# Mutating a minibinder against a DnaJ C-terminal domain

The surface covered by this 90-residue minibinder takes in the target's N-terminal loop, a few strand residues and a loop containing leucines and prolines. It mixes nonpolar side chains with charged ones and exposed backbone. The target is a chaperone DnaJ C-terminal domain-containing protein from a Chloroflexota bacterium, and the binder meets it with its first and third helices. All structures and binding effects here are inferred by computation, not observed.

Target sequence: MLPHPRFAAKGRDLYTPLALVDDQAALGDEVTIQSLTGGQLQLRIPPASQAGKVFRLKGKGLPPLKDGLPGDLYATLEIRIPEPISPALHDLYEGIRKARTS

Starting binder: HFSEETRNQRSIAKEFYGGIRYQYRKLKRKASSKEQKRLKRRLRRIKKRLKKIVKEIQKEKDEKGFEKAVDEFYRIAQEASKVLEEAAKQ

Structure prediction before any mutation:
């Protein structure tokens, strides 16, 4: 059994954090996110995506009530650094620091 | 001791069930083919299971029992969504 994400709701819309590691946000990536009902949703992350960026997945919120429309799913980007930092990763981050200060 | 997370999960469960009740009434009124009637019966059984787990989520005060009930809710919600997708193709 796969763990289920936990959502927050506002009306029929759902909200969930989208945790990426720093290189995914910096370089861009294609990732999957799990909907309320367990479906895997593909999401393209543009390069240089910033923390707090919101991705809207249309129609993936709560089901419609009466003759209304379904809600949407909003995924809010959170950026994490890798843990643990291997010696190889440490050296790469040192390279990033040098590149930034030049 | 009830966090915003607990309130969110209780609200989601209740609202999802409300939506399923509505979808079941629509299917019940509209179903005419053998396949649509089969999906209606499947959704009715799922709706009954959902009612029970939603009640448990609303009343459960133990954190371990709450987490178990919420996990079961999401499993049932997956089944409900599959039935609705199949019904929409009919």

Mutations are always in the binder. Each variant is compared with its parent, the best design up to that point.

1. What does Y22K/Y74T do to the starting design? In the first helix, Y22 rests on target L65 and K66 and hydrogen-bonds to the K66 backbone and to D67. In the third, Y74 lies against target H4, F7 and L36. Predicted affinity is far lower, and the starting design remains the parent. The variant cannot be placed reliably, so its contacts are unknown. Losing both rings at once may be too much, or the lysine may sit poorly near target K66.

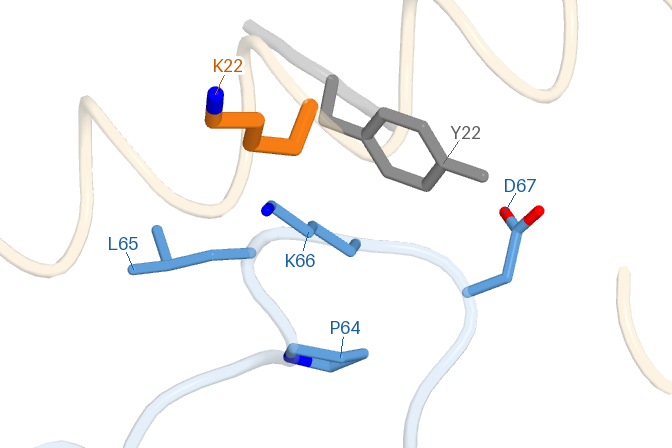
Y22K beside target P64, L65, K66 and D67, with the old side chain gray, the new one orange and target residues blue. Here and below, any dashes link polar atoms that lie close in one sampled model; the text counts only contacts that most of the models share.

2. How does Y22F/R75K compare? It removes the hydroxyl of Y22, beside target K66 and D67, and replaces R75, which touches target M1. Predicted binding is about the same, and the parent stays. F22 still meets target K66, though the hydrogen bonds and the L65 contact are gone, and K75 still reaches target M1. The tyrosine's hydrogen bonds may be worth little, since water can also satisfy exposed polar groups.

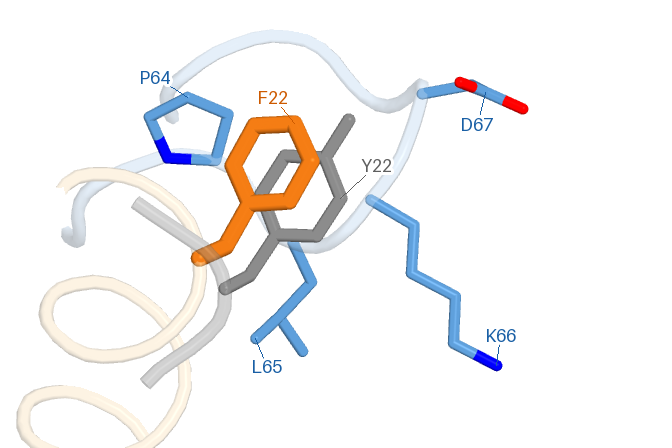
Y22F with target P64, L65, K66 and D67.

3. What follows from G19A/D71A? G19 grazes target P63, P64 and L65, while D71 skims target M1 and H4. The modelled interaction hardly changes, so neither mutation is kept. A19 settles against target P63, A71 stays marginally in touch with target H4, and binder E15 loses its backbone hydrogen bond to target R12. A methyl group seems to fit at position 19, with small gains and losses perhaps cancelling.

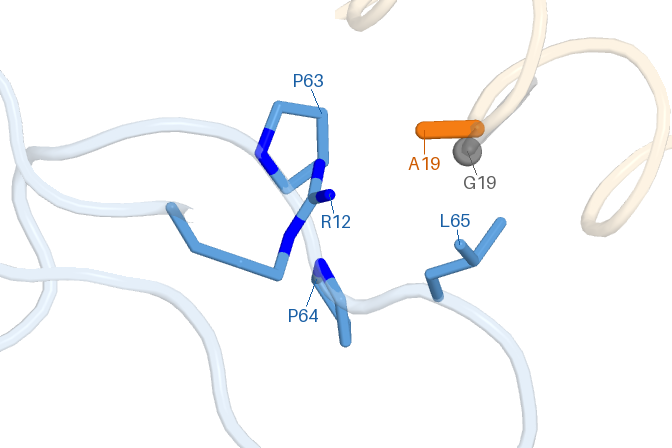
G19A with target R12, P63, P64 and L65.

4. What about D71M alone, which replaces the aspartate at the fringe of target M1 and H4 with a longer, nonpolar side chain? It is expected neither to help nor to hurt, and is not retained. M71 reaches target P3. Methionine suits a proline ring chemically, but this contact may be too exposed to add much.

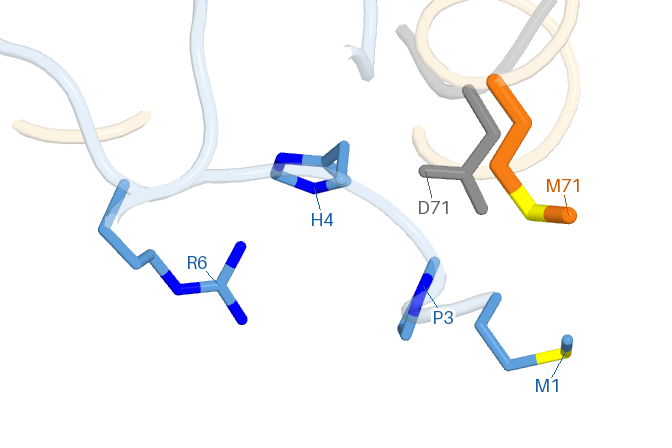
D71M with target M1, P3, H4 and R6.

5. How does A77G fare, given that A77 only brushes target T37? Predicted affinity holds level, and the parent is unchanged. G77 comes just within reach of target L36. Binder Y74 gains contact with target R6, and binder S81 hydrogen-bonds to the backbone of target T37 while binder Q78 loses touch with that threonine. Glycine usually destabilizes a helix, but here the contacts seem merely to be redistributed.

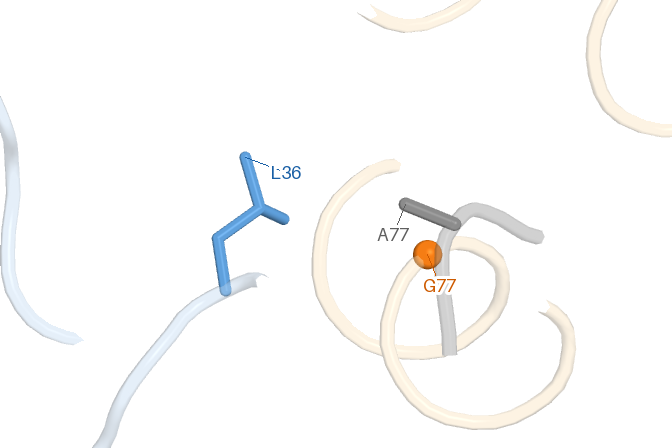
A77G with target L36.

6. What is the effect of Q23I/Y74T? Q23 is in faint contact with target P64, and Y74 covers target H4, F7 and L36. The variant is predicted to bind about as well as the parent, which stays. I23 leans on target P64, T74 only grazes target H4, L36 and T37, and binder Y22 gains a hydrogen bond to the target D67 backbone. Y74T therefore need not cause the large drop of variant 1, although the new contacts may compensate for it here.

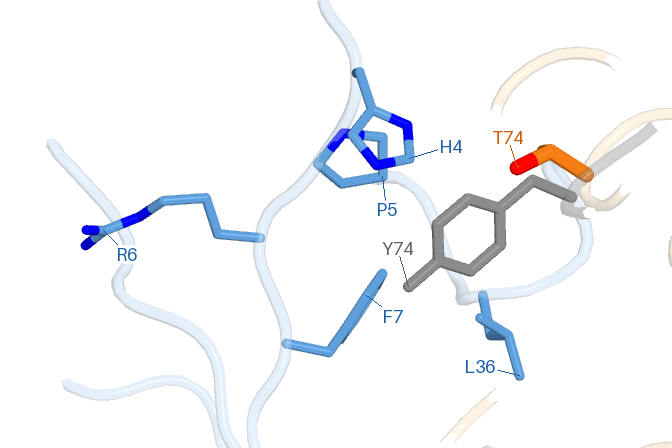
Y74T with target H4, P5, R6, F7 and L36.

7. What happens with two leucines, I12L/Y74L? I12 sits against target F7, A9 and L14, and Y74 against target H4, F7 and L36. Modelled binding is essentially unchanged, and neither mutation is adopted. L12 keeps target F7 but trades A9 and L14 for L36 and L62, while L74 retains only target H4. Leucine at 12 may simply exchange one nonpolar surface for another, perhaps covering some that the tyrosine leaves.

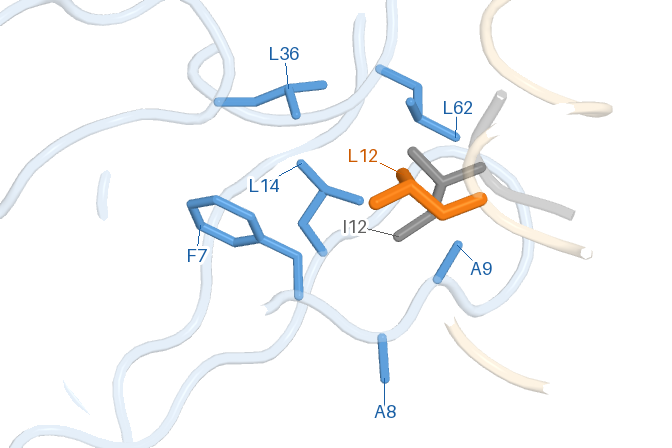
I12L with target F7, A8, A9, L14, L36 and L62.

8. And I12V, which takes one carbon from the side chain facing target F7, A9 and L14? The modelled interaction gets stronger, and this variant becomes the parent. V12 meets target F7, A8 and A9, and binder Q78 gains a hydrogen bond to target H4. Valine keeps isoleucine's branching close to the backbone with less bulk, which may let the helix seat more snugly against the target's strand.

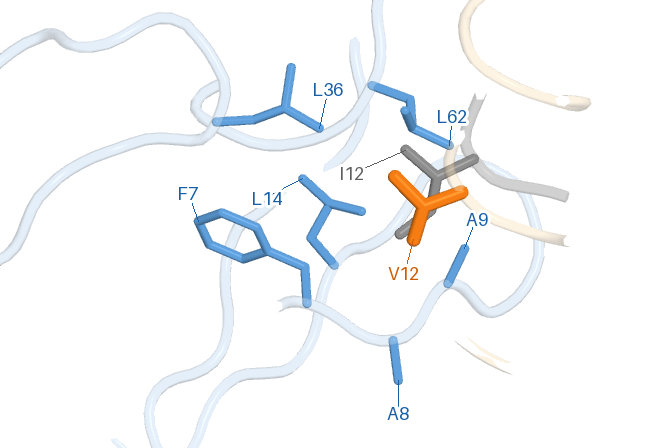
I12V with target F7, A8, A9, L14, L36 and L62.

9. What comes of enlarging two residues with N8Y/S81Q? Binder N8 touches target A8, and S81 touches target T37. The pair is predicted to diminish binding and is dropped. Both new side chains keep the same partners, but binder Q78 loses its hydrogen bond to target H4. The extra bulk finds nothing new and may shift the binder, though either mutation could be responsible.

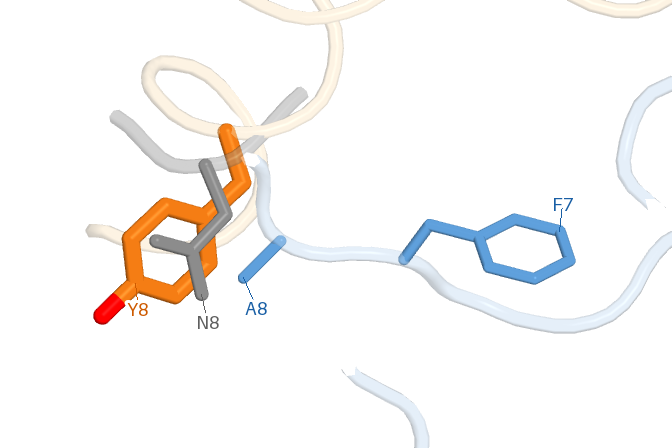
N8Y with target F7 and A8.

10. What happens when E5S/E15L removes two negative charges? E5 lies against target R6. E15 touches target L62 and makes both a salt bridge and a backbone hydrogen bond with target R12. Predicted affinity barely moves, so the parent stands. S5 has no lasting target contact, and L15 keeps only target L62. The salt bridge appears dispensable, possibly because a leucine against a leucine makes up for it.

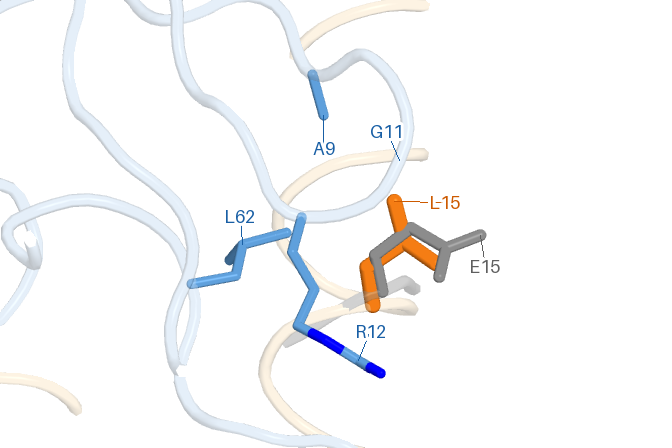
E15L with target A9, G11, R12 and L62.

11. How does E15L/Y74Q compare? E15 again starts out against target R12 and L62, and Y74 against target H4, F7 and L36. This variant is predicted to bind better and becomes the parent. L15 rests on target L62, while Q74 keeps target H4 and L36 and hydrogen-bonds to the P5 backbone. Binder F16 gains target T37, and binder Q78 loses its bond to target H4. Glutamine's amide can reach a backbone carbonyl, a plausible advantage over threonine or leucine, but neither mutation is tested alone.

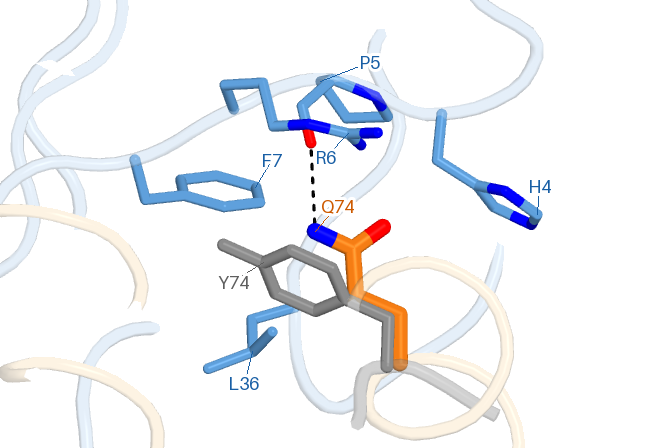
Y74Q with target H4, P5, R6, F7 and L36.

12. What does L15K/I20R do? L15 lies on target L62, and I20 is just at the edge of target P63. The modelled interaction gets much weaker, and the parent is retained. No dependable binding arrangement emerges, so any explanation is tentative. Two positive charges replace nonpolar side chains near a nonpolar patch, and K15 could also repel target R12, the former partner of the glutamate there.

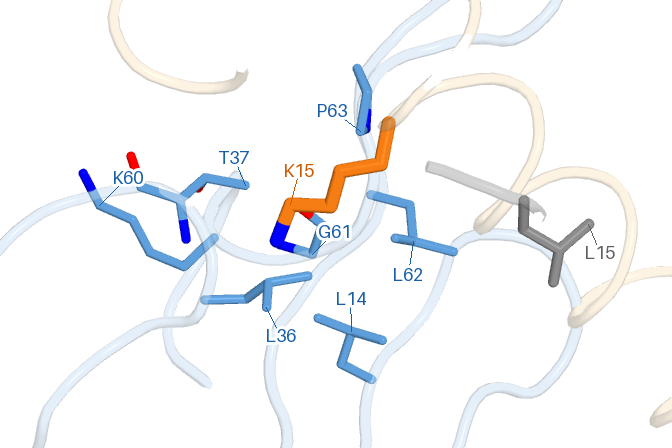
L15K, laid onto the parent's pose, with target L14, L36, T37, K60, G61, L62 and P63.

13. What about N8A, which shortens the asparagine touching target A8? Predicted affinity is lower, so N8 stays. The alanine still meets target A8, but binder E5 loses target R6, and binder Y22 loses its hydrogen bond to the target D67 backbone. The local contact does not explain the result, and the more distant losses may reflect a small shift of the helix.

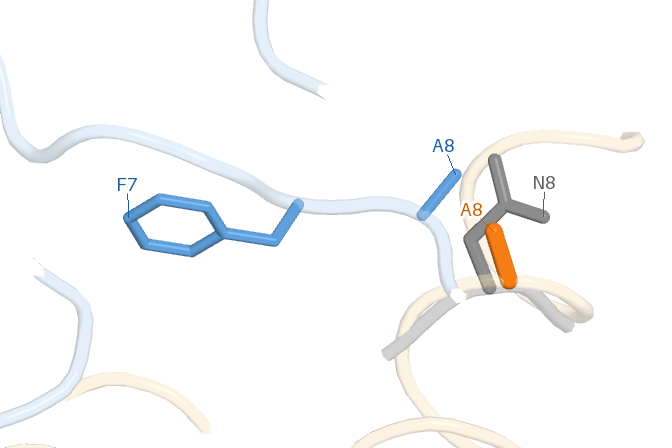
N8A with target F7 and A8.

14. How does Y22N fare? In this parent, Y22 lies along target L65, K66 and D67 and hydrogen-bonds to D67 and its backbone. Expected binding is little altered, and the tyrosine stays. N22 touches only target L65, but binder Q23 and K26 gain hydrogen bonds to the backbones of target P64 and K66, respectively. Neighboring side chains seem able to take over the hold on this loop.

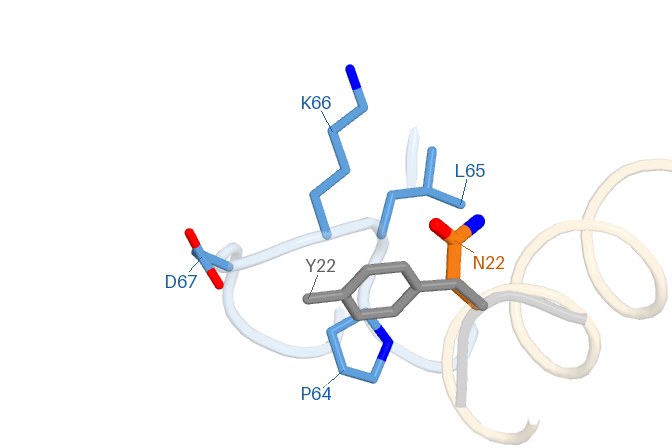
Y22N with target P64, L65, K66 and D67.

15. What is the result of Q23W, which puts a large ring where glutamine skims target P64? The change is expected to hurt and is not kept. W23 both rests on target P64 and hydrogen-bonds to its backbone. However, binder Y22 loses its hydrogen bonds to target D67, and binder Q74 loses its bond to the target P5 backbone. Isoleucine is tolerated here in variant 6, so tryptophan's greater bulk may disturb the fit elsewhere.

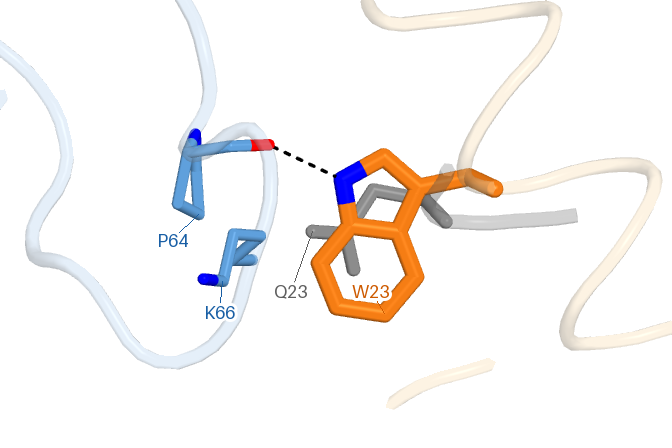
Q23W with target P64 and K66.

16. What follows from G18E/D71M? G18 grazes target L65, and in this parent D71 touches target P3 and H4 and forms a salt bridge with R6. The pair is predicted to boost binding, making this the new parent. E18 still only grazes target L65, while M71 lies against target L2 and H4. Binder E67 gains a hydrogen bond to target H4, binder V70 moves from target R6 to H4, and binder Q9 loses target R6. Binder Y22 switches its backbone partner from target D67 to K66. Replacing glycine may steady the helix, and methionine may suit the nonpolar N-terminus. D71M alone is neutral in an earlier parent, however, so the credit cannot be assigned.

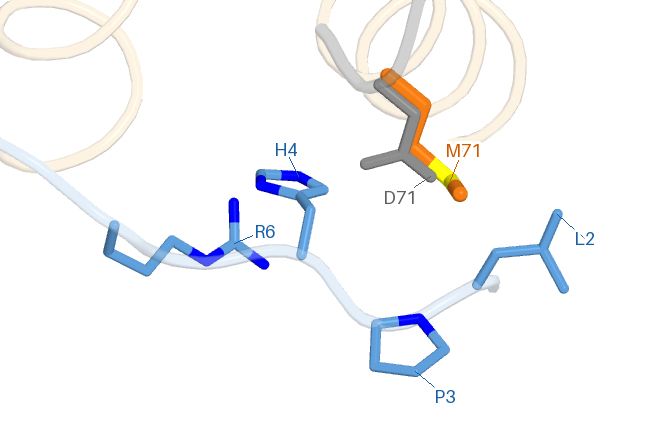
D71M with target L2, P3, H4 and R6.

17. What does G19Q/Q78N do? G19 lies lightly against target R12, P63, P64 and L65, and Q78 rests on target T37 and G38. The variant is predicted to bind far worse and is discarded. Q19 meets target P63 and L65 and hydrogen-bonds to the P63 backbone. N78 keeps only target T37, and binder Q74 no longer rests on target P5. A space that accepts alanine may be too tight for glutamine, though the shorter reach at 78 could also matter.

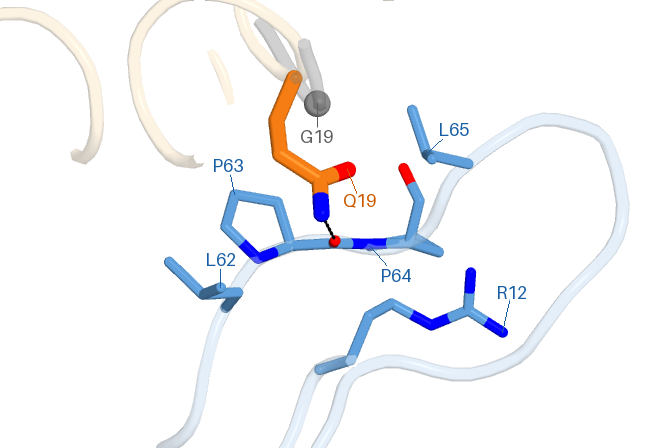
G19Q with target R12, L62, P63, P64 and L65.

18. How does F73M/Q78R compare? F73 is at the margin of target L36, and Q78 covers target T37 and G38. Predicted affinity is lower, and the parent stays. M73 makes fuller contact with target L36, while R78 meets T37 but not G38. Both replacements of Q78 lose the target glycine, suggesting that glutamine fits best there, but each comes with a second mutation. Removing the F73 ring could also loosen the binder's own core.

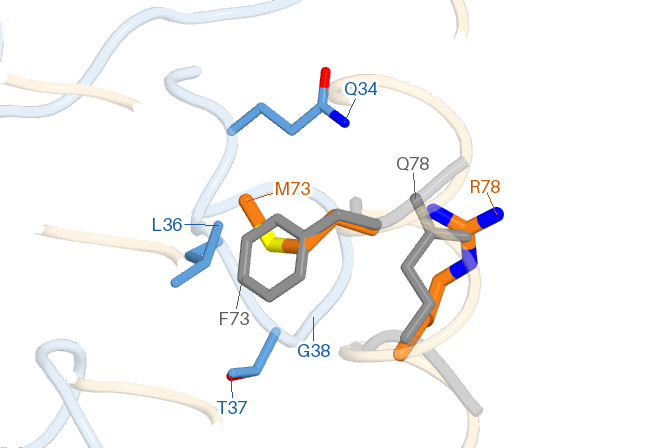
Q78R and F73M with target Q34, L36, T37 and G38.

19. What is the effect of K14R, at a position with no lasting target contact? Modelled binding stays about the same, and the mutation is not kept. R14 also finds no steady partner, although binder E67 gains further contact with target H4. Exchanging one positive side chain for another away from the interface probably changes little that the target encounters.

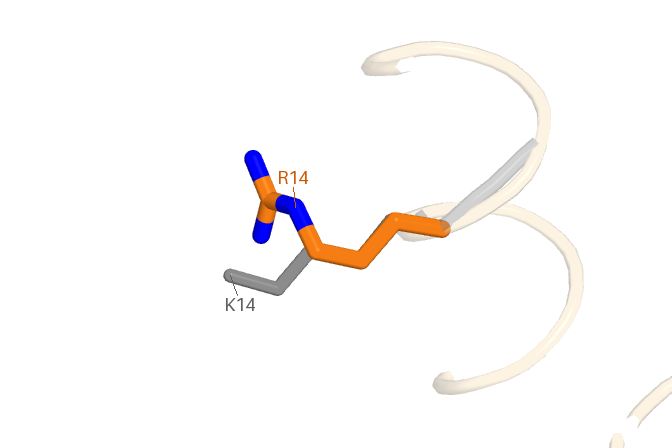
K14R, with no target residue close enough to be drawn.

The best design overall is variant 16, which carries I12V/E15L/G18E/D71M/Y74Q and is predicted to bind far better than the starting design, with a confidently modelled interface.

Final binder: HFSEETRNQRSVAKLFYEGIRYQYRKLKRKASSKEQKRLKRRLRRIKKRLKKIVKEIQKEKDEKGFEKAVMEFQRIAQEASKVLEEAAKQ

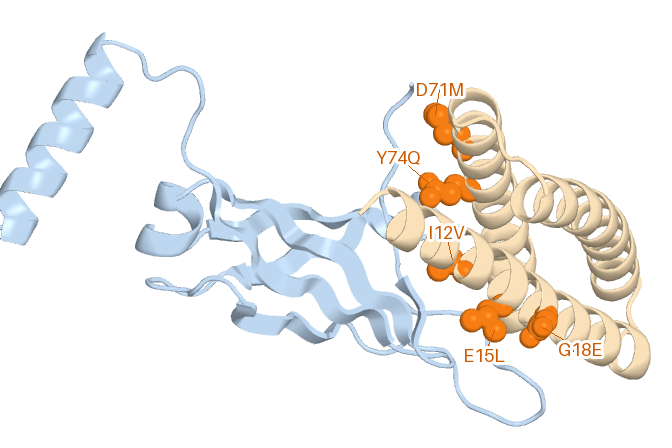
The whole final complex, with the target pale blue, the binder pale orange and the side chains that differ from the start as orange spheres.

On the first helix, the predictions favor a nonpolar center. Valine at 12, the only gain traced to a single mutation, fits target F7, A8, A9 and L14. Binder L15 meets target L62, and its backbone hydrogen-bonds to target R12. Binder F16, never mutated, spans target L36, T37, L62 and P63. At the edges, asparagine is preferred to alanine at 8, while position 22 accepts tyrosine, phenylalanine or asparagine. Glutamate at 18 accompanies a predicted gain despite little target contact.

On the third helix, the predictions favor a mixture of polar and nonpolar side chains along the target's N-terminal loop. Binder E67 pairs with target H4 and R6, binder V70 and M71 gather around target H4, and binder Q74 hydrogen-bonds to the target P5 backbone. Binder Q78 and S81 cover target T37, with Q78 also reaching G38.

The predictions argue against tryptophan at 23 and, on evidence from paired mutations only, against positive charge at 15 and 20, a long side chain at 19, extra bulk at 8 and 81, replacing Q78, and combining Y22K with Y74T. Several variants add contacts yet are predicted to bind worse, so a new contact is best judged by what happens to the rest of the interface.